Interviewer: The target is a phage protein from Bacillales.

Its sequence is: MNEQILDWITRFQRDKDIEALAHLKKYCFRMIEPLIVEFTCKHGKEAGELLRLKWDKRFYFIFTKYQVNVGLSLDTFVHNTYRFYFMQELKKAGY

The starting minibinder is: NIDIKSAPDAYEILAKIEKKVSKKESYKIIEDIYDQELSKGSSSSTYKQKIFILDTFLDLYKMQ

All structures and binding outcomes here are computed predictions, not assay measurements.

The first candidate is F57H, in the binder's third helix, where the phenylalanine rests against target N80 and F84. What happens?

Designer: Predicted binding is greatly reduced, and the binder cannot be placed reliably. Histidine is smaller and more polar, so this sequence may depend on the hydrophobic packing of phenylalanine.

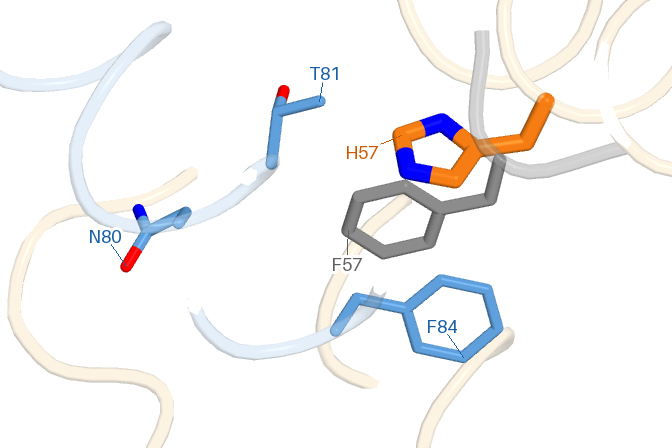
F57H beside target N80, T81 and F84, with the old side chain gray, the new one orange and target residues blue. Only one of the repeated predictions is pictured each time, with dashes for its possible hydrogen bonds; the discussion ignores those that don't recur across predictions.

Interviewer: Next is I2V+I4M+F52W. In the binder's opening loop, I2 grazes target H79 and I4 meets T76. F52, in helix 3, nestles among target K65, Y66, Q67, V70, L72 and F77.

Designer: The modelled interface deteriorates. W52 keeps those neighbours and hydrogen-bonds to the target's K65 backbone, but V2 and M4 make no lasting contact. Binder Q49 also loses its bond to target G71, and binder T56 leaves target F77. No single substitution can be blamed.

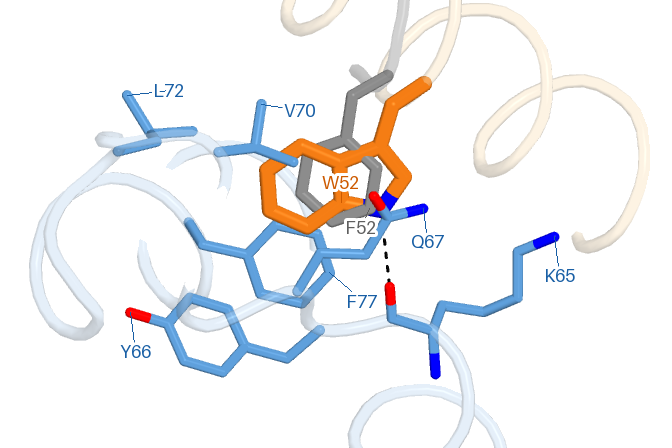
F52W among target K65, Y66, Q67, V70, L72 and F77.

Interviewer: What about I4L+K48I+Q49L? I4 lies on target T76. In helix 3, K48 brushes target V70, while Q49 touches target V70 and L72 and hydrogen-bonds to the V70 and G71 backbone.

Designer: It is far inferior by the score, with no dependable binding geometry. Leucine cannot make glutamine's side-chain hydrogen bonds, which may contribute, though the substitutions come together.

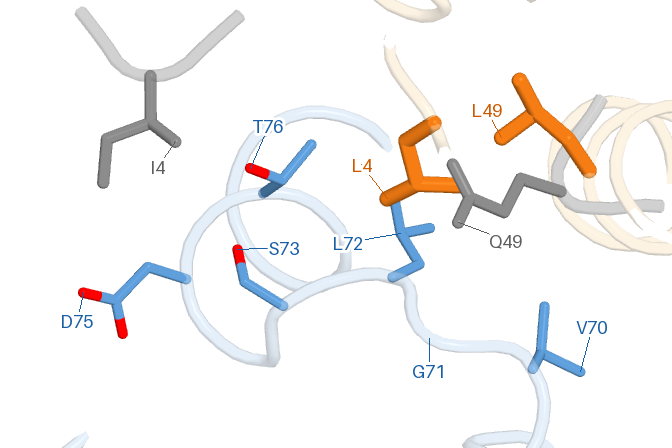
I4L+Q49L laid onto the earlier pose, near target V70, G71, L72 and T76.

Interviewer: And K48I alone, changing only the lysine that brushes target V70?

Designer: Predicted binding is again much weaker, and the placement uncertain. So slight a contact does not explain it, but K48I could by itself account for the previous result.

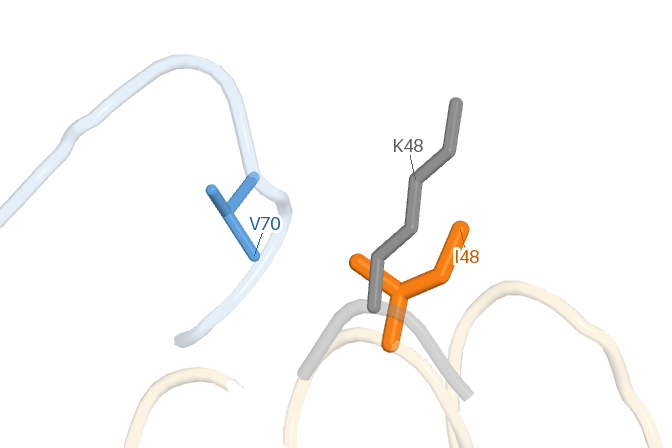
K48I beside target V70.

Interviewer: Q49Y replaces the glutamine bonded to the backbone of target V70 and G71. How does it fare?

Designer: It is predicted to destabilize the complex severely. Tyrosine still touches target V70 and L72, but the backbone bonds vanish and binder F52 loses target V70. A new hydrogen bond from binder Q64 to target E89 does not compensate. This site probably prefers a slim, flexible amide to a bulky ring.

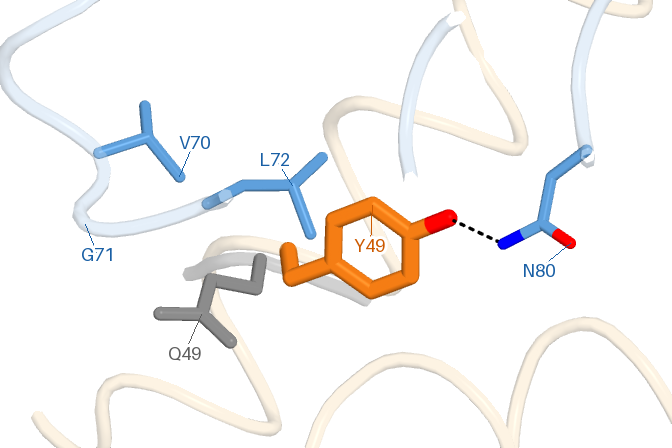
Q49Y with target V70, G71, L72 and N80.

Interviewer: F57L puts leucine in place of the ring lying against target N80 and F84.

Designer: Predicted binding is reduced. L57 touches target T81 and F84, and binder T56 and L60 also reach T81. In helix 1, however, L14 loses target N80 and I17 loses target M87. The repacking seems to come at that helix's expense.

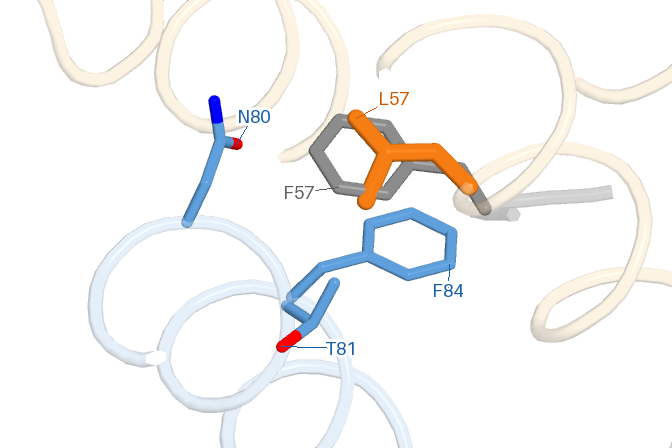
F57L near target N80, T81 and F84.

Interviewer: What does V21Q do? This binder loop residue hydrogen-bonds through its backbone to target K91.

Designer: Predicted binding is essentially unchanged, so the start remains the running best. Q21 has no persistent contact, but binder S26 picks up a bond to target K91, perhaps an even trade.

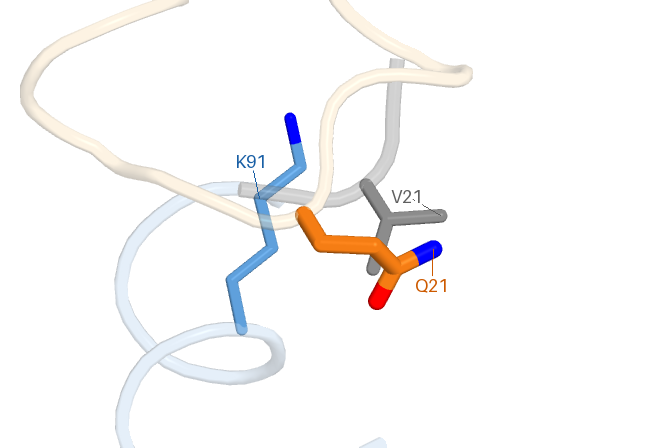
V21Q beside target K91.

Interviewer: Then K23S, in helix 2, where the lysine sits close to the target's similarly charged K92.

Designer: The modelled interface improves, and this becomes the running best. S23 hydrogen-bonds to target Q88 through both backbone and side chain. Relief of the repulsion between the lysines is a likely reason, possibly helped by those bonds.

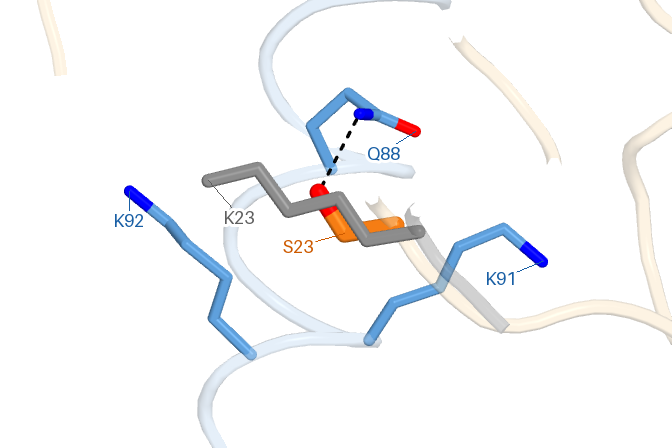
K23S with target Q88, K91 and K92.

Interviewer: With K23S carried forward, I30D changes a helix 2 residue in light contact with target F84.

Designer: Predicted binding falls sharply, and no trustworthy pose emerges. A charge beside that hydrophobic ring is probably costly to bury, and losing isoleucine may also disturb the binder's own core.

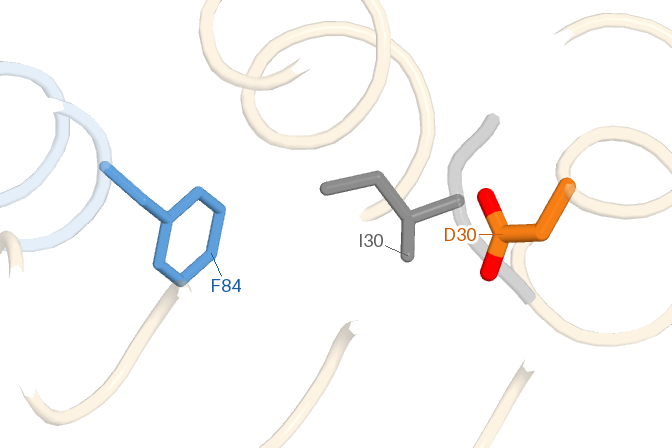
I30D laid onto the earlier pose, beside target F84.

Interviewer: How about F52L, removing the ring surrounded by target K65, Y66, Q67, V70, L72 and F77?

Designer: It is about level by the score and is not kept. Leucine retains only target Q67 and F77. Binder K48 and Q49 settle against target V70 and G71 respectively, which may offset the loss.

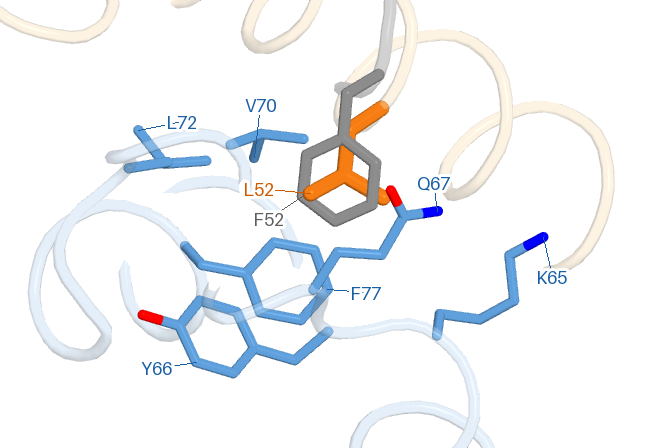
F52L among target K65, Y66, Q67, V70, L72 and F77.

Interviewer: S6N is in the opening loop, where serine only skims target T76.

Designer: Predicted binding hardly moves, and serine stays. Asparagine skims the same residue, suggesting a peripheral position. A hydrogen bond appears between binder S26 and target Q88 without evident benefit.

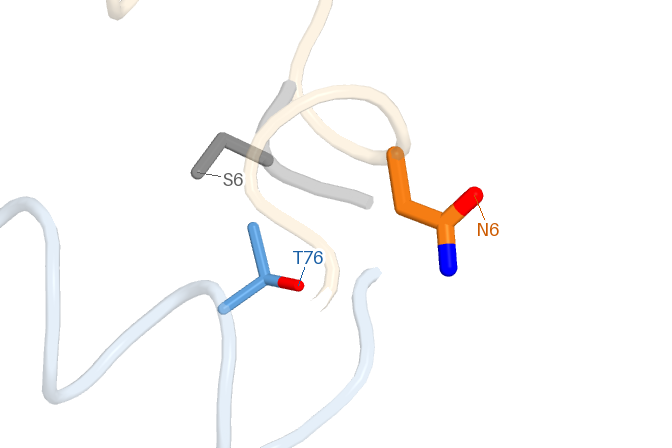
S6N near target T76, with the old binder laid onto the new pose.

Interviewer: And S23N, replacing the serine that bonds to target Q88?

Designer: The modelled interface is about as good, so the running best keeps S23. Asparagine bonds to the backbone of target Q88 and leans on K91. Since both neutral residues serve, removing lysine's charge probably matters more than the exact hydrogen bonds.

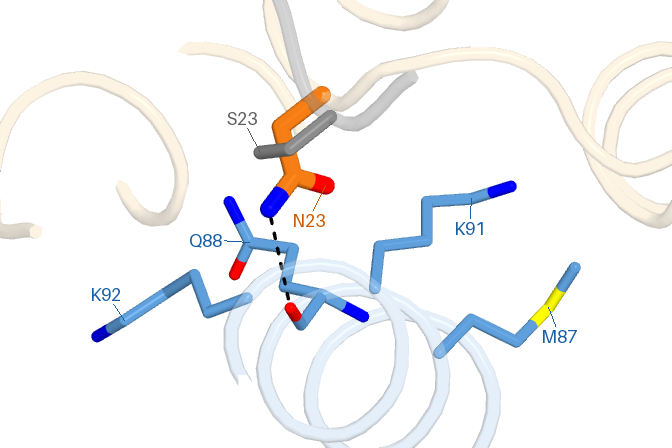
S23N with target M87, Q88, K91 and K92.

Interviewer: Now F57H is applied to the design carrying K23S. The phenylalanine still lies against target N80 and F84.

Designer: Here it is predicted to stabilize the complex, giving a new running best. The pose shifts: H57 keeps target F84, and binder Y11 gains target L72, T76 and N80. Binder A10, L14 and I17 give up target N80, R83 and F84 respectively.

Only K23S separates this from the first candidate. Histidine may favor another seating of helix 1, one that becomes workable once binder K23 is gone.

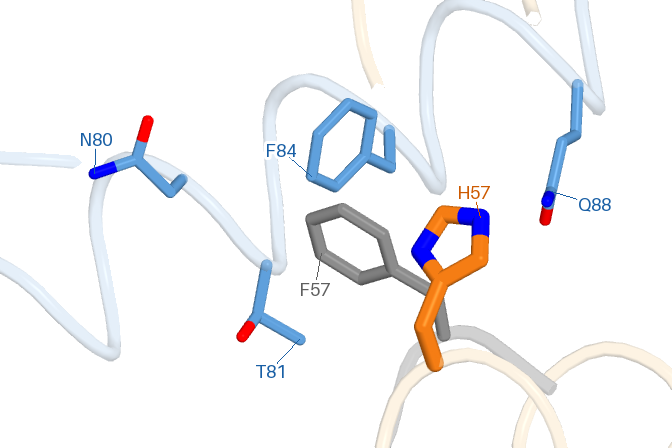
F57H with target N80, T81, F84 and Q88.

Interviewer: On K23S+F57H, what does F52L do? The ring still spans target K65, Y66, Q67, V70, L72 and F77.

Designer: This time predicted binding is much weaker. Leucine again holds only target Q67 and F77. Although binder Q49 gains contacts, binder Y11 loses target L72, T76 and N80. The shifted pose seems to need the full ring at position 52, so a substitution tolerated earlier becomes costly.

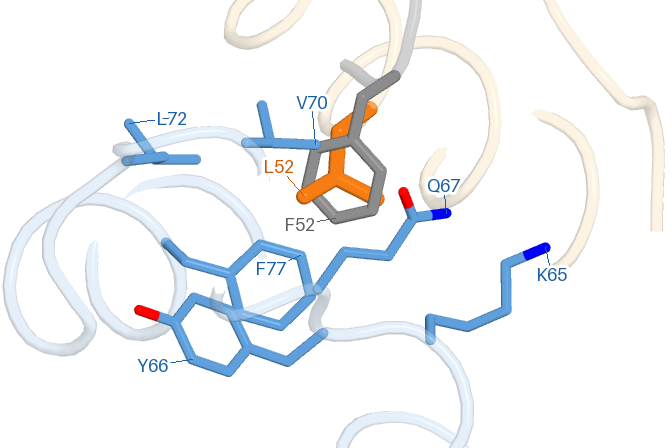
F52L with target K65, Y66, Q67, V70, L72 and F77.

Interviewer: Y11F+A15H+K19E all fall in helix 1. Y11 touches target L72, T76, N80 and F84, while A15 meets target F84 and K19 meets target M87.

Designer: This candidate is superior by the score and becomes the running best. F11 keeps target L72, T76 and N80. H15 bonds to the target's N80 backbone and lies against N80, R83, F84 and M87, while E19 just grazes target K42. Binder E18, I30 and H57 gain packing with target Q88, F84 and T81 respectively.

Histidine plausibly fills space that alanine leaves open, but the credit belongs to the whole set.

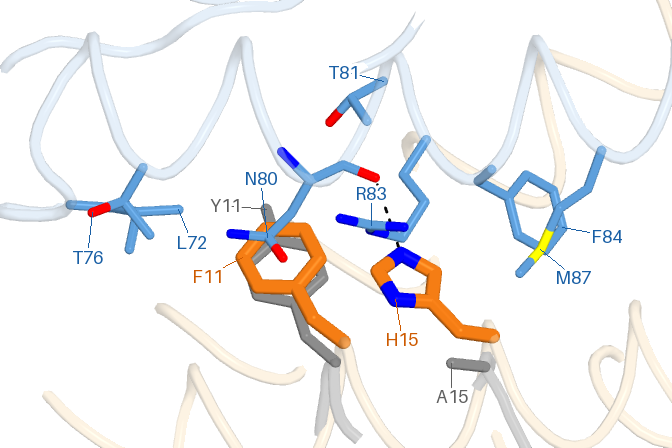
Y11F+A15H against target L72, T76, N80, R83, F84 and M87.

Interviewer: From there, H57W replaces the histidine touching target T81 and F84.

Designer: The modelled interface deteriorates markedly. Tryptophan touches target N80, T81 and F84 and even hydrogen-bonds to T81. Yet binder F11 loses target L72 and N80, and binder H15 loses its backbone bond to N80. The larger ring probably displaces helix 1, outweighing the added contacts.

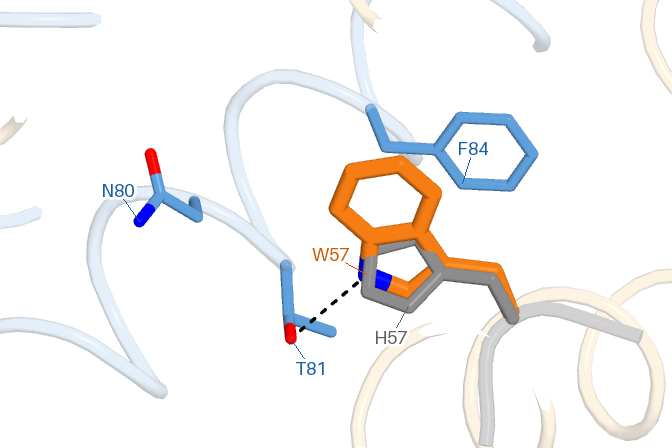
H57W near target N80, T81 and F84.

Interviewer: And H57F, putting the original residue where histidine meets target T81 and F84?

Designer: Predicted binding is greatly reduced, so H57 stays. Phenylalanine contacts target N80 and F84, and binder L14 and I17 regain some starting contacts, but binder F11 and H15 suffer the same losses as with tryptophan. Both larger rings reach target N80, so they may compete with helix 1 for it.

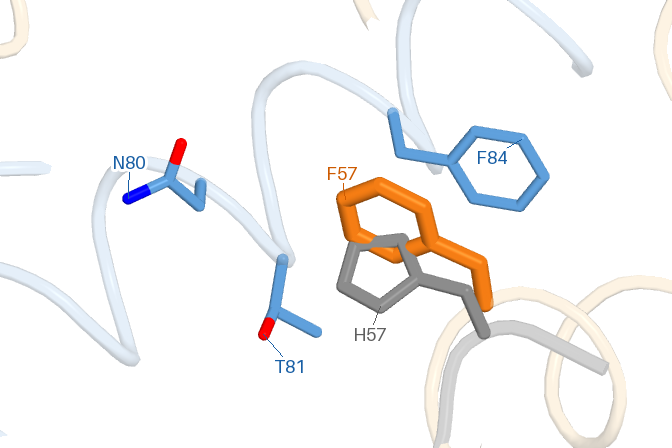
H57F near target N80, T81 and F84.

Interviewer: Which design is best overall?

Designer: The one carrying Y11F+A15H+K19E+K23S+F57H. Its predicted binding is far stronger than the start's, and its interface is modelled with confidence.

Its sequence is: NIDIKSAPDAFEILHKIEEKVSSKESYKIIEDIYDQELSKGSSSSTYKQKIFILDTHLDLYKMQ

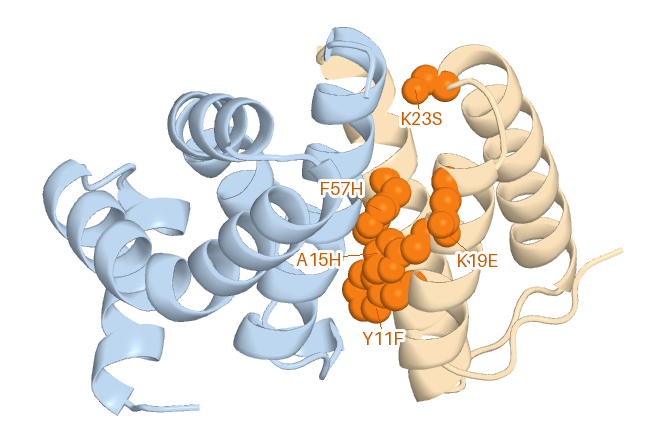
The final complex, with the target pale blue, the binder pale orange and side chains differing from the start as orange spheres.

Interviewer: What does this target want from a binder?

Designer: The predictions favor a largely hydrophobic surround for target F84, including binder L14, I30, L60 and Y61. They favor histidine at binder position 57, though only with K23S already present. In helix 1, the preferred set places aromatic F11 against target L72, T76 and N80, and lets H15 both pack and hydrogen-bond.

Along helix 3, they favor phenylalanine at 52 and glutamine at 49, bonded to the target's V70 backbone. The final model also pairs binder E18 and D59 with target K91 and K65 in salt bridges, and sets binder M63 against target R58 and F61, though no candidate varies these.

The predictions favor a neutral polar residue at binder position 23 over a lysine facing target K92. They disfavor aspartate at 30, isoleucine at 48, tyrosine at 49 and, in the shifted pose, leucine at 52 or a larger ring at 57. Preferences at 52 and 57 depend on the rest of the binder, so they deserve another look whenever it changes.